The target is the toxin CcdB from Rhodospirillales.

Target sequence: MAQFDVYANPVAGMEGGAPFVVDVQSDHLAGLPTRMIMPLAALDDCQPLRHLNPPMEVGDERFALMTQFMAAVPRQVLGTPVGSLADQRALILAALDFLFTGI

Starting minibinder sequence: MTNREKYIAAYERFKQANRAWMKALEETGDENSPESRAALSVYQEADRDLERAFRRALAGDDDDDDN

This is the structural model for those sequences.
Amino acid sequence: MAQFDVYANPVAGMEGGAPFVVDVQSDHLAGLPTRMIMPLAALDDCQPLRHLNPPMEVGDERFALMTQFMAAVPRQVLGTPVGSLADQRALILAALDFLFTGI
Amino acid sequence: MTNREKYIAAYERFKQANRAWMKALEETGDENSPESRAALSVYQEADRDLERAFRRALAGDDDDDDN
């Protein structure tokens, strides 16, 4: 479990809705019983707001980061990571900055 | 319906509201037109409903029916 790990959406997986979530919680906070996640929606499902919902590459596919849908989940509902967005952390952090500051 | 099924349904409504809002922006060319503002309002409600459905489904099924 590491910051920016990607998981199947614990609610519906691939049956509908957003297929993945990304863990955006700092590794320094790994002792907490919950993780803050954001859904990753298929790009065709929404028109992303430019800075708030940047496209993210998971494997060879792209998804919209649904920053404003950030939610806490119990650690145990997250399974094995299916990927990582750590190499795209600058886009995620910018989206968080935009969510909270508007810049 | 289970909380999972409610989430999936809310996501479909969110998709439809997003398409309607984008269509209104395209047809009017004006994000402040009455049509665009009305579609944005529907989208904002769908967004809120989706967030609620997602959070309920993440918390687990407390009551799948009539809650």
């Amino acid at each position: 479990m590491a910051q920016f790990d990607v998981y199947a959406n614990p609610v519906a997986g691939m049956e509908g809705g957003a297929p993945f979530v990304v863990d955006v919680q700092s590794d320094h906070l790994a002792g907490l019983p919950t993780r803050m996640i954001m859904p990753l929606a298929a790009l065709d499902d929404c028109q992303p707001l430019r800075h708030l919902n940047p496209p993210m590459e998971v494997g060879d596919e792209r998804f919209a980061l649904m920053t404003q849908f950030m939610a806490a989940v119990p650690r145990q509902v997250l399974g094995t990571p299916v990927g990582s967005l750590a190499d795209q952390r600058a886009l995620i952090l910018a989206a968080l900055d935009f969510l909270f500051t508007g810049i | 319906m289970t909380n999972r099924e409610k989430y999936i349904a809310a996501y479909e409504r969110f998709k439809q509201a997003n398409r309607a809002w984008m269509k209104a922006l395209e047809e009017t060319g004006d994000e402040n037109s009455p049509e665009s503002r009305a579609a944005l309002s529907v989208y904002q409600e769908a967004d809120r409903d989706l967030e609620r459905a997602f959070r309920r489904a993440l918390a687990g099924d407390d009551d799948d029916d009539d809650n």

All structures and outcomes here are computed predictions, with no binding measurements behind them.

What happens when the binder takes the mutations Y7F, I8L, R55Y and A57L?

The variant underperforms in silico, so the starting design remains the template, the best design so far. In the binder's first helix, Y7 hydrogen-bonds to target N9 and the A18 backbone, while I8 touches target A12 and G16. In its second, R55 bonds to the target M70 backbone and A57 meets target V11. Losing the tyrosine hydroxyl and the arginine may matter, but the variant cannot be placed reliably.

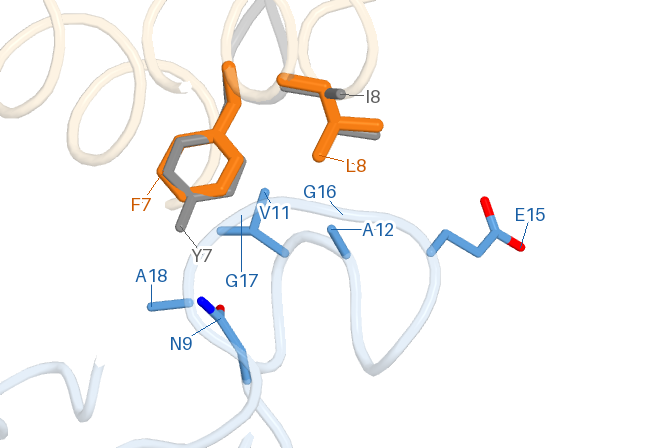
Y7F and I8L on the template's pose near target N9, A12, G16 and A18, with old side chains gray, new ones orange and target residues blue. The close-ups each come from a single predicted structure, whose polar contacts are dashed; the discussion ignores those that don't recur across predictions.

How do I8M, F14M, F54L and R55K fare?

They underperform in silico and leave the binding mode uncertain. In the template, binder F14 rests against target C46 and M66, and binder F54 against target V11, I37 and P39. Methionine and leucine stay hydrophobic but may cover these patches less well than flat rings.

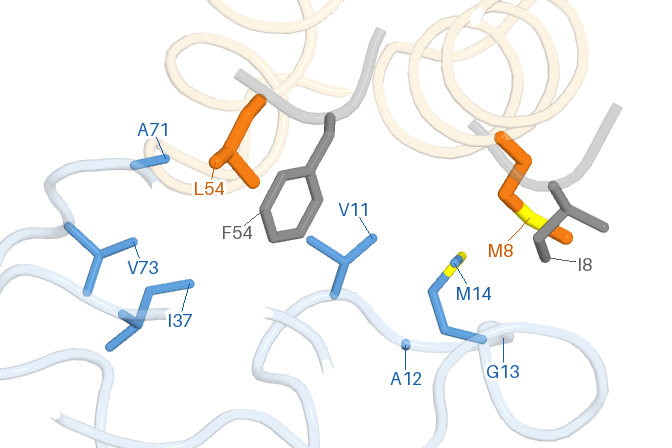
F54L and I8M near target V11, A12, I37 and V73.

What about Y7F, K15H, N18F and A59F?

This step underperforms in silico, with no dependable model of the complex. Binder K15 forms a salt bridge with target D45 that a mostly neutral histidine is unlikely to keep. The binder also loses its Y7 hydroxyl and gains bulky rings at 18, beside target C46, and at 59, which has no lasting contact in the template.

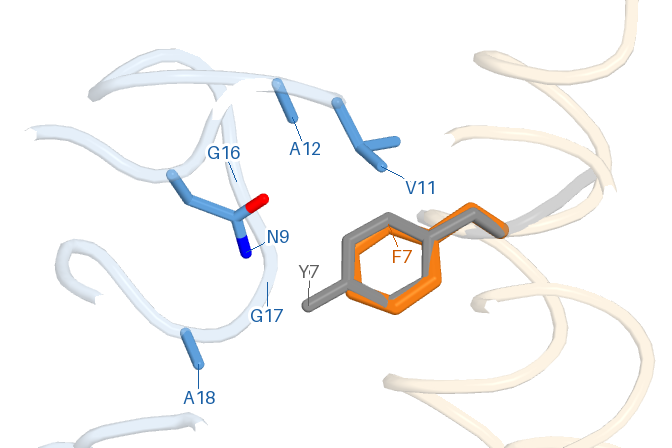
Y7F on the template's pose beside target N9, V11 and A18.

What comes of pairing R4L with Y11F?

The pair underperforms in silico, and its placement is unclear. Binder R4 forms a salt bridge with target E15 and bonds to the V11 backbone, while binder Y11 hydrogen-bonds to target D45. Neither replacement side chain can make such bonds, which suggests that hydrophobic bulk alone is not enough.

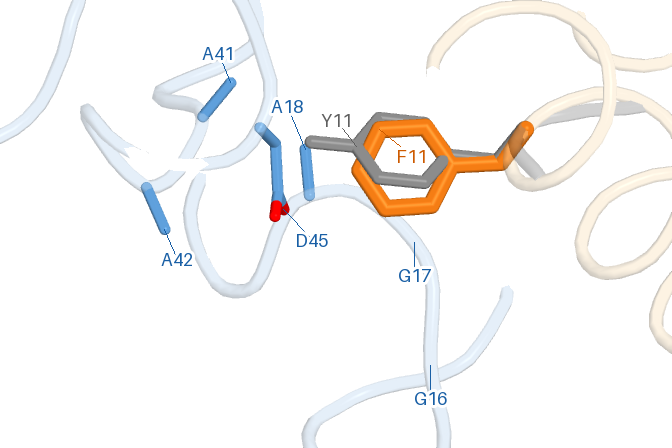
Y11F on the template's pose near target G17, A18 and D45.

Where do Y7F, Y11N, F14Q and M22L lead?

They give a design that underperforms in silico and has no convincing pose. Binder Y11 lies across target G17, A18 and D45, with binder F14 and M22 continuing along target C46 and Q47. Trading the rings at 11 and 14 for smaller amides plausibly thins this strip of packing.

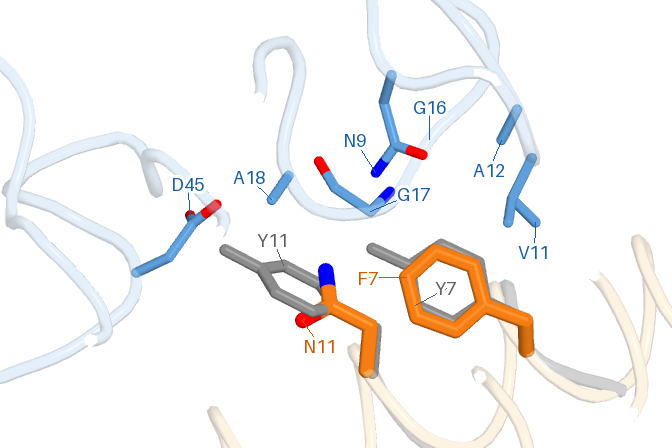
Y7F and Y11N on the template's pose near target N9, G17, A18 and D45.

How does the binder respond to R4Y and F54L?

It underperforms in silico. Tyrosine lacks the charge that pairs binder R4 with target E15, and leucine offers less surface to target V11, I37 and P39. Either could be responsible, as the new contacts are unresolved.

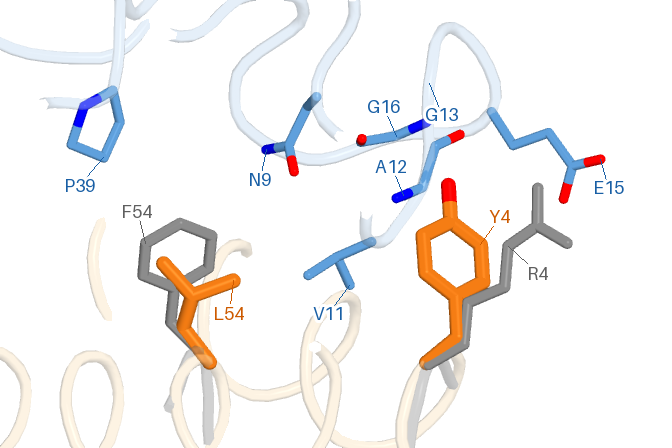
F54L and R4Y on the template's pose near target V11, E15 and P39.

What do Y7Q, Y11N, N18S and Y43T do?

Together they underperform in silico, without a trustworthy pose. Amides at binder positions 7 and 11 can still hydrogen-bond, but probably cannot reproduce the tyrosines' reach and packing around target G17 and A18. Binder N18, beside target C46, also shrinks, while binder Y43 has no steady contact to lose.

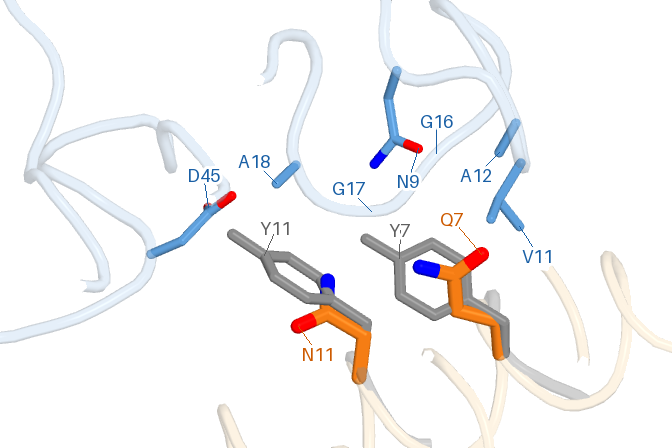
Y7Q and Y11N on the template's pose beside target N9, G17, A18 and D45.

What is the effect of N18S, D61A and D65S?

This design outperforms the template in silico and replaces it. Where binder N18 leans on target C46, serine hydrogen-bonds to target Q47, and binder W21 now meets Q47 too. Binder F14 loses target M66, and binder K15 loses its salt bridge to target D45. The other mutations remove negative charge near the binder's C-terminus without making steady contacts, so serine cannot take sole credit.

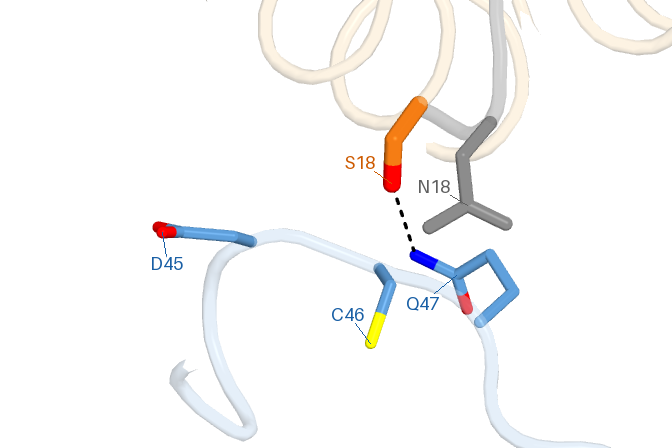
N18S beside target D45, C46 and Q47.

What follows from S18P, M22G and S65D?

The result underperforms in silico by a wide margin and cannot be docked with confidence. Binder S18 and M22 both engage target Q47 in the template. Proline removes the hydroxyl and interrupts backbone hydrogen bonding, so a distorted first helix is a reasonable guess, though glycine and the restored aspartate may contribute.

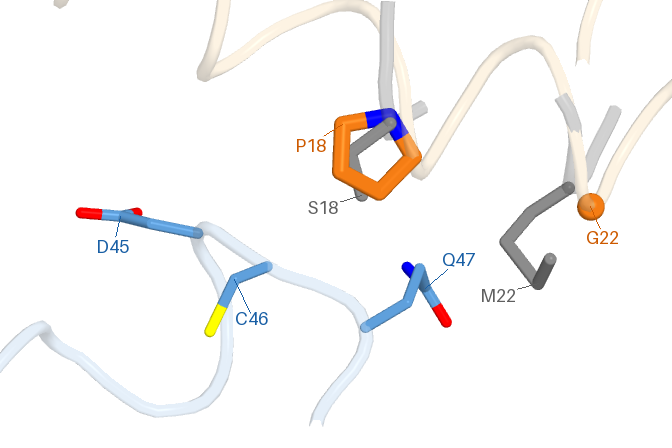
S18P and M22G on the template's pose near target D45, C46 and Q47.

How about E51D, F54W and R55K?

In silico, this set underperforms badly. All three lie in the second helix, where binder E51 touches target F69, binder F54 covers target V11, I37 and P39, and binder R55 bonds to the target M70 backbone. Shortening two side chains while enlarging another may upset the fit, but no reliable pose shows how.

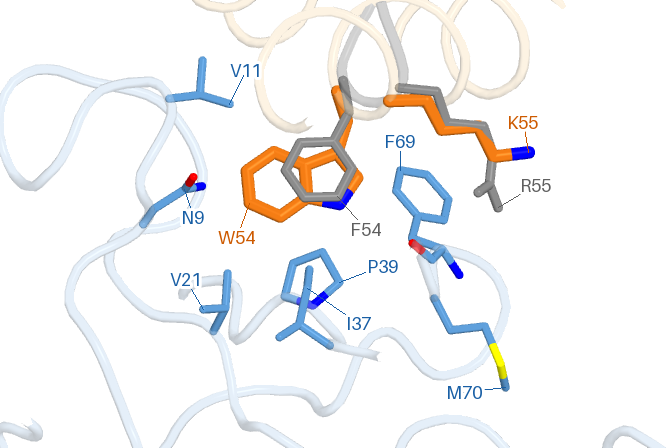
F54W and R55K on the template's pose near target V11, I37, P39, F69 and M70.

And if F54W comes with I8L?

The pair outperforms the template in silico, and both mutations carry forward. Binder L8 touches target A12 and G16 just as isoleucine does. Binder W54 keeps phenylalanine's partners, adds target N9 and F69, and hydrogen-bonds to the F69 backbone. Its larger ring and NH donor appear to suit this patch, although the previous step shows that the outcome depends on the accompanying mutations.

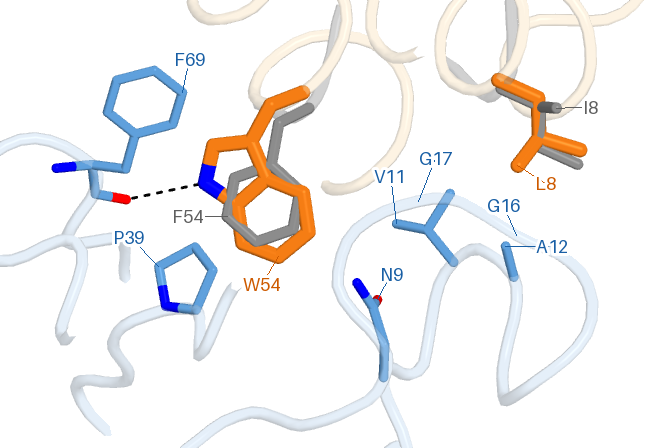
F54W and I8L with target N9, V11, A12, G16, P39 and F69.

What happens with R4K, L8Y, D47E and L50I?

This variant underperforms heavily in silico. Binder K4 still touches target V11 but loses arginine's backbone bond there and its salt bridge to target E15. Binder Y8 shifts from target A12 toward E15. Binder E47 gains a bond to target Q68, and both it and I50 stay against target F69, yet binder W54 stops packing there. The losses at 4 and 54 seem to outweigh the new bond.

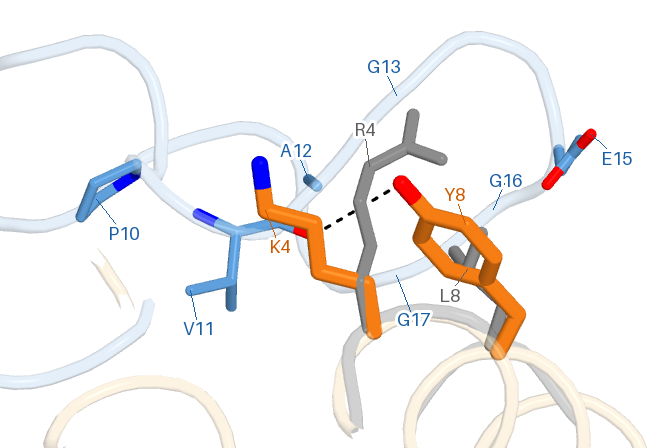
L8Y and R4K near target V11, A12, E15 and G16.

How do M22G, L40H, E45K and D62A turn out?

They outperform the template in silico and are all kept. Binder A62 settles against target P74, a nonpolar contact that aspartate does not hold, and binder W54 now reaches target V21. Binder G22 gives up most of methionine's contact with target Q47, which is apparently dispensable. Binder H40 and K45 have no lasting partners, so contacts do not explain any part they play.

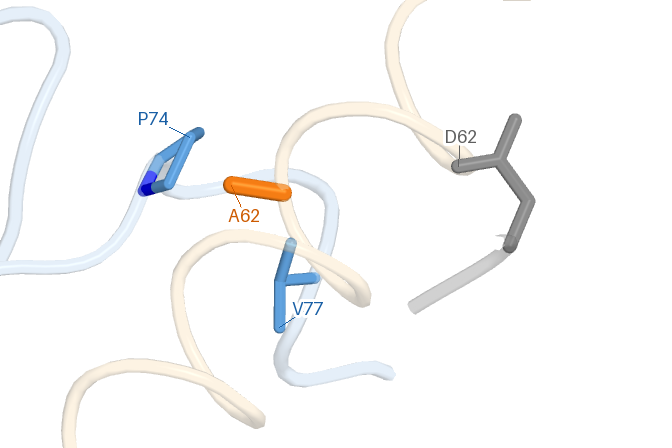
D62A near target P74 and V77, with the old binder laid onto the new pose.

What do N3P, Y43Q, E51D and A59V bring?

The combination outperforms its parent in silico and becomes the template. Binder D51 touches target F69 as glutamate does, and the other new residues make no steady contact. Elsewhere, binder R19 gains a salt bridge with target D45, while binder W54 loses target V21. That bridge may help, but the contacts do not tie it to any one mutation.

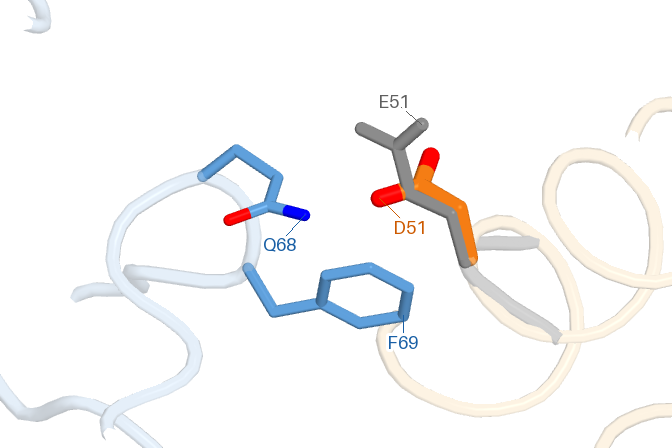
E51D beside target Q68 and F69.

What about L8K, F14M, S18A and D51G?

This step underperforms in silico. Binder K8, M14 and A18 keep their predecessors' partners, but binder G51 only grazes target F69. Binder R4 loses its salt bridge to target E15 and moves its backbone bond from target V11 to P10, while binder R19 loses its bond to the target D44 backbone. The cost may therefore lie partly at unmutated positions.

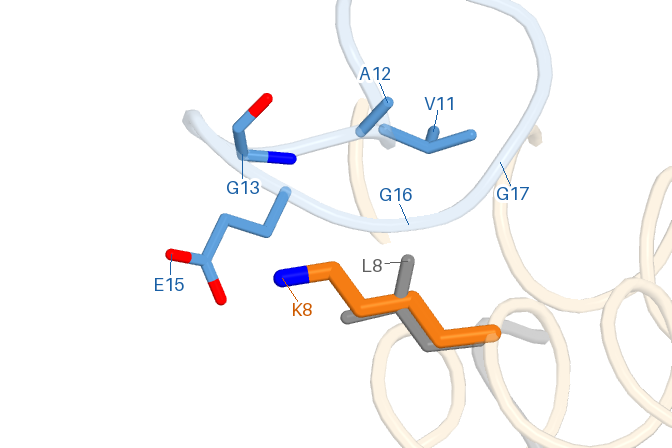
L8K near target A12, E15 and G16.

How does the template take D51I and W54Y?

The resulting design underperforms in silico. Binder I51 stays against target F69. Binder Y54 hydrogen-bonds to target N9 and retains V11 and P39, but gives up tryptophan's contacts with target I37 and F69, including the backbone bond. Binder R4 and L8 also lose target V11 and A12, respectively, suggesting that the disturbance spreads to the first helix.

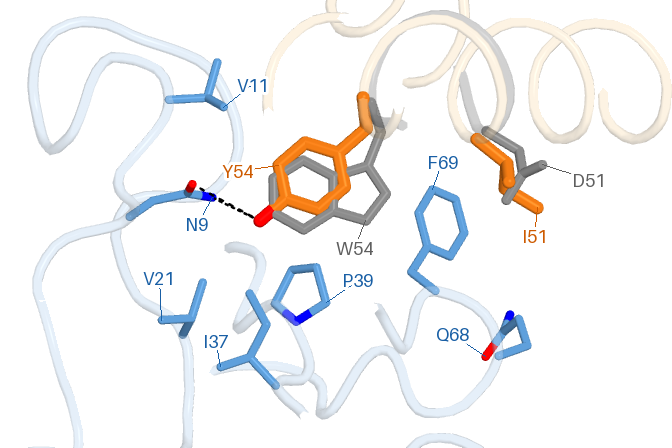
W54Y and D51I with target N9, V11, I37, P39 and F69.

What results from S18Q and D66S?

In silico, the two underperform the template. Binder S18 sits against target C46 and has a backbone hydrogen bond with target Q47, whereas the longer glutamine only brushes them. Binder S66 loses aspartate's hydrogen bond to target Q76. Binder F14 regains target M66, but binder R19 and D47 lose their links to target D44 and F69, respectively. Either mutation could account for the decline.

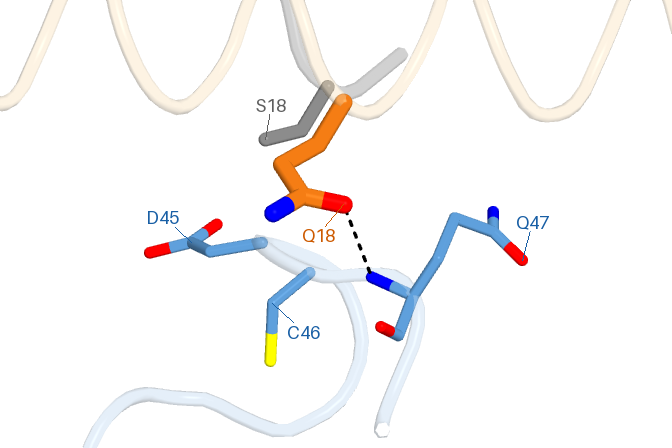
S18Q beside target D45, C46 and Q47.

Which design is best overall?

It is the template carrying N3P, I8L, N18S, M22G, L40H, Y43Q, E45K, E51D, F54W, A59V, D61A, D62A and D65S. It far outperforms the starting design in silico, and its interface is predicted with confidence.

Final sequence: MTPREKYLAAYERFKQASRAWGKALEETGDENSPESRAAHSVQQKADRDLDRAWRRALVGAADDSDN

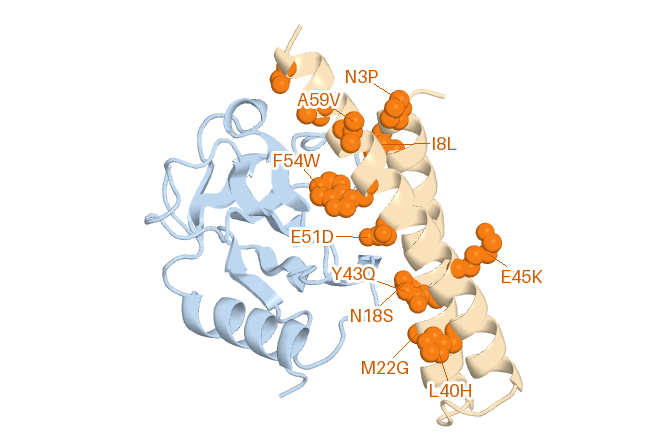
The whole final complex, with the target pale blue, the binder pale orange and side chains that differ from the start as orange spheres.

What does this target want from a binder?

On the first helix, the predictions favor arginine at 4 for target E15 and the V11 backbone, tyrosines at 7 and 11 for packing and hydrogen bonds around target G17, A18 and D45, and leucine at 8 against target A12 and G16. Binder F14 and a small S18 line target C46, binder W21 meets target Q47, and the positive binder residues K15 and R19 pair with target D45.

On the second helix, they favor tryptophan at 54, spanning target N9, V11, I37, P39 and F69, and arginine at 55 for the target M70 backbone. Binder D47, L50 and D51 flank target F69. Nonpolar binder residues at 57, 58 and 62 cover target V11, V73 and P74, and binder D66 bonds to target Q76.

The predictions disfavor designs that replace binder R4, Y7, Y11, F14 or R55, put leucine or tyrosine at 54, or put proline or glutamine at 18. Because every step combines mutations, each of these preferences remains an inference.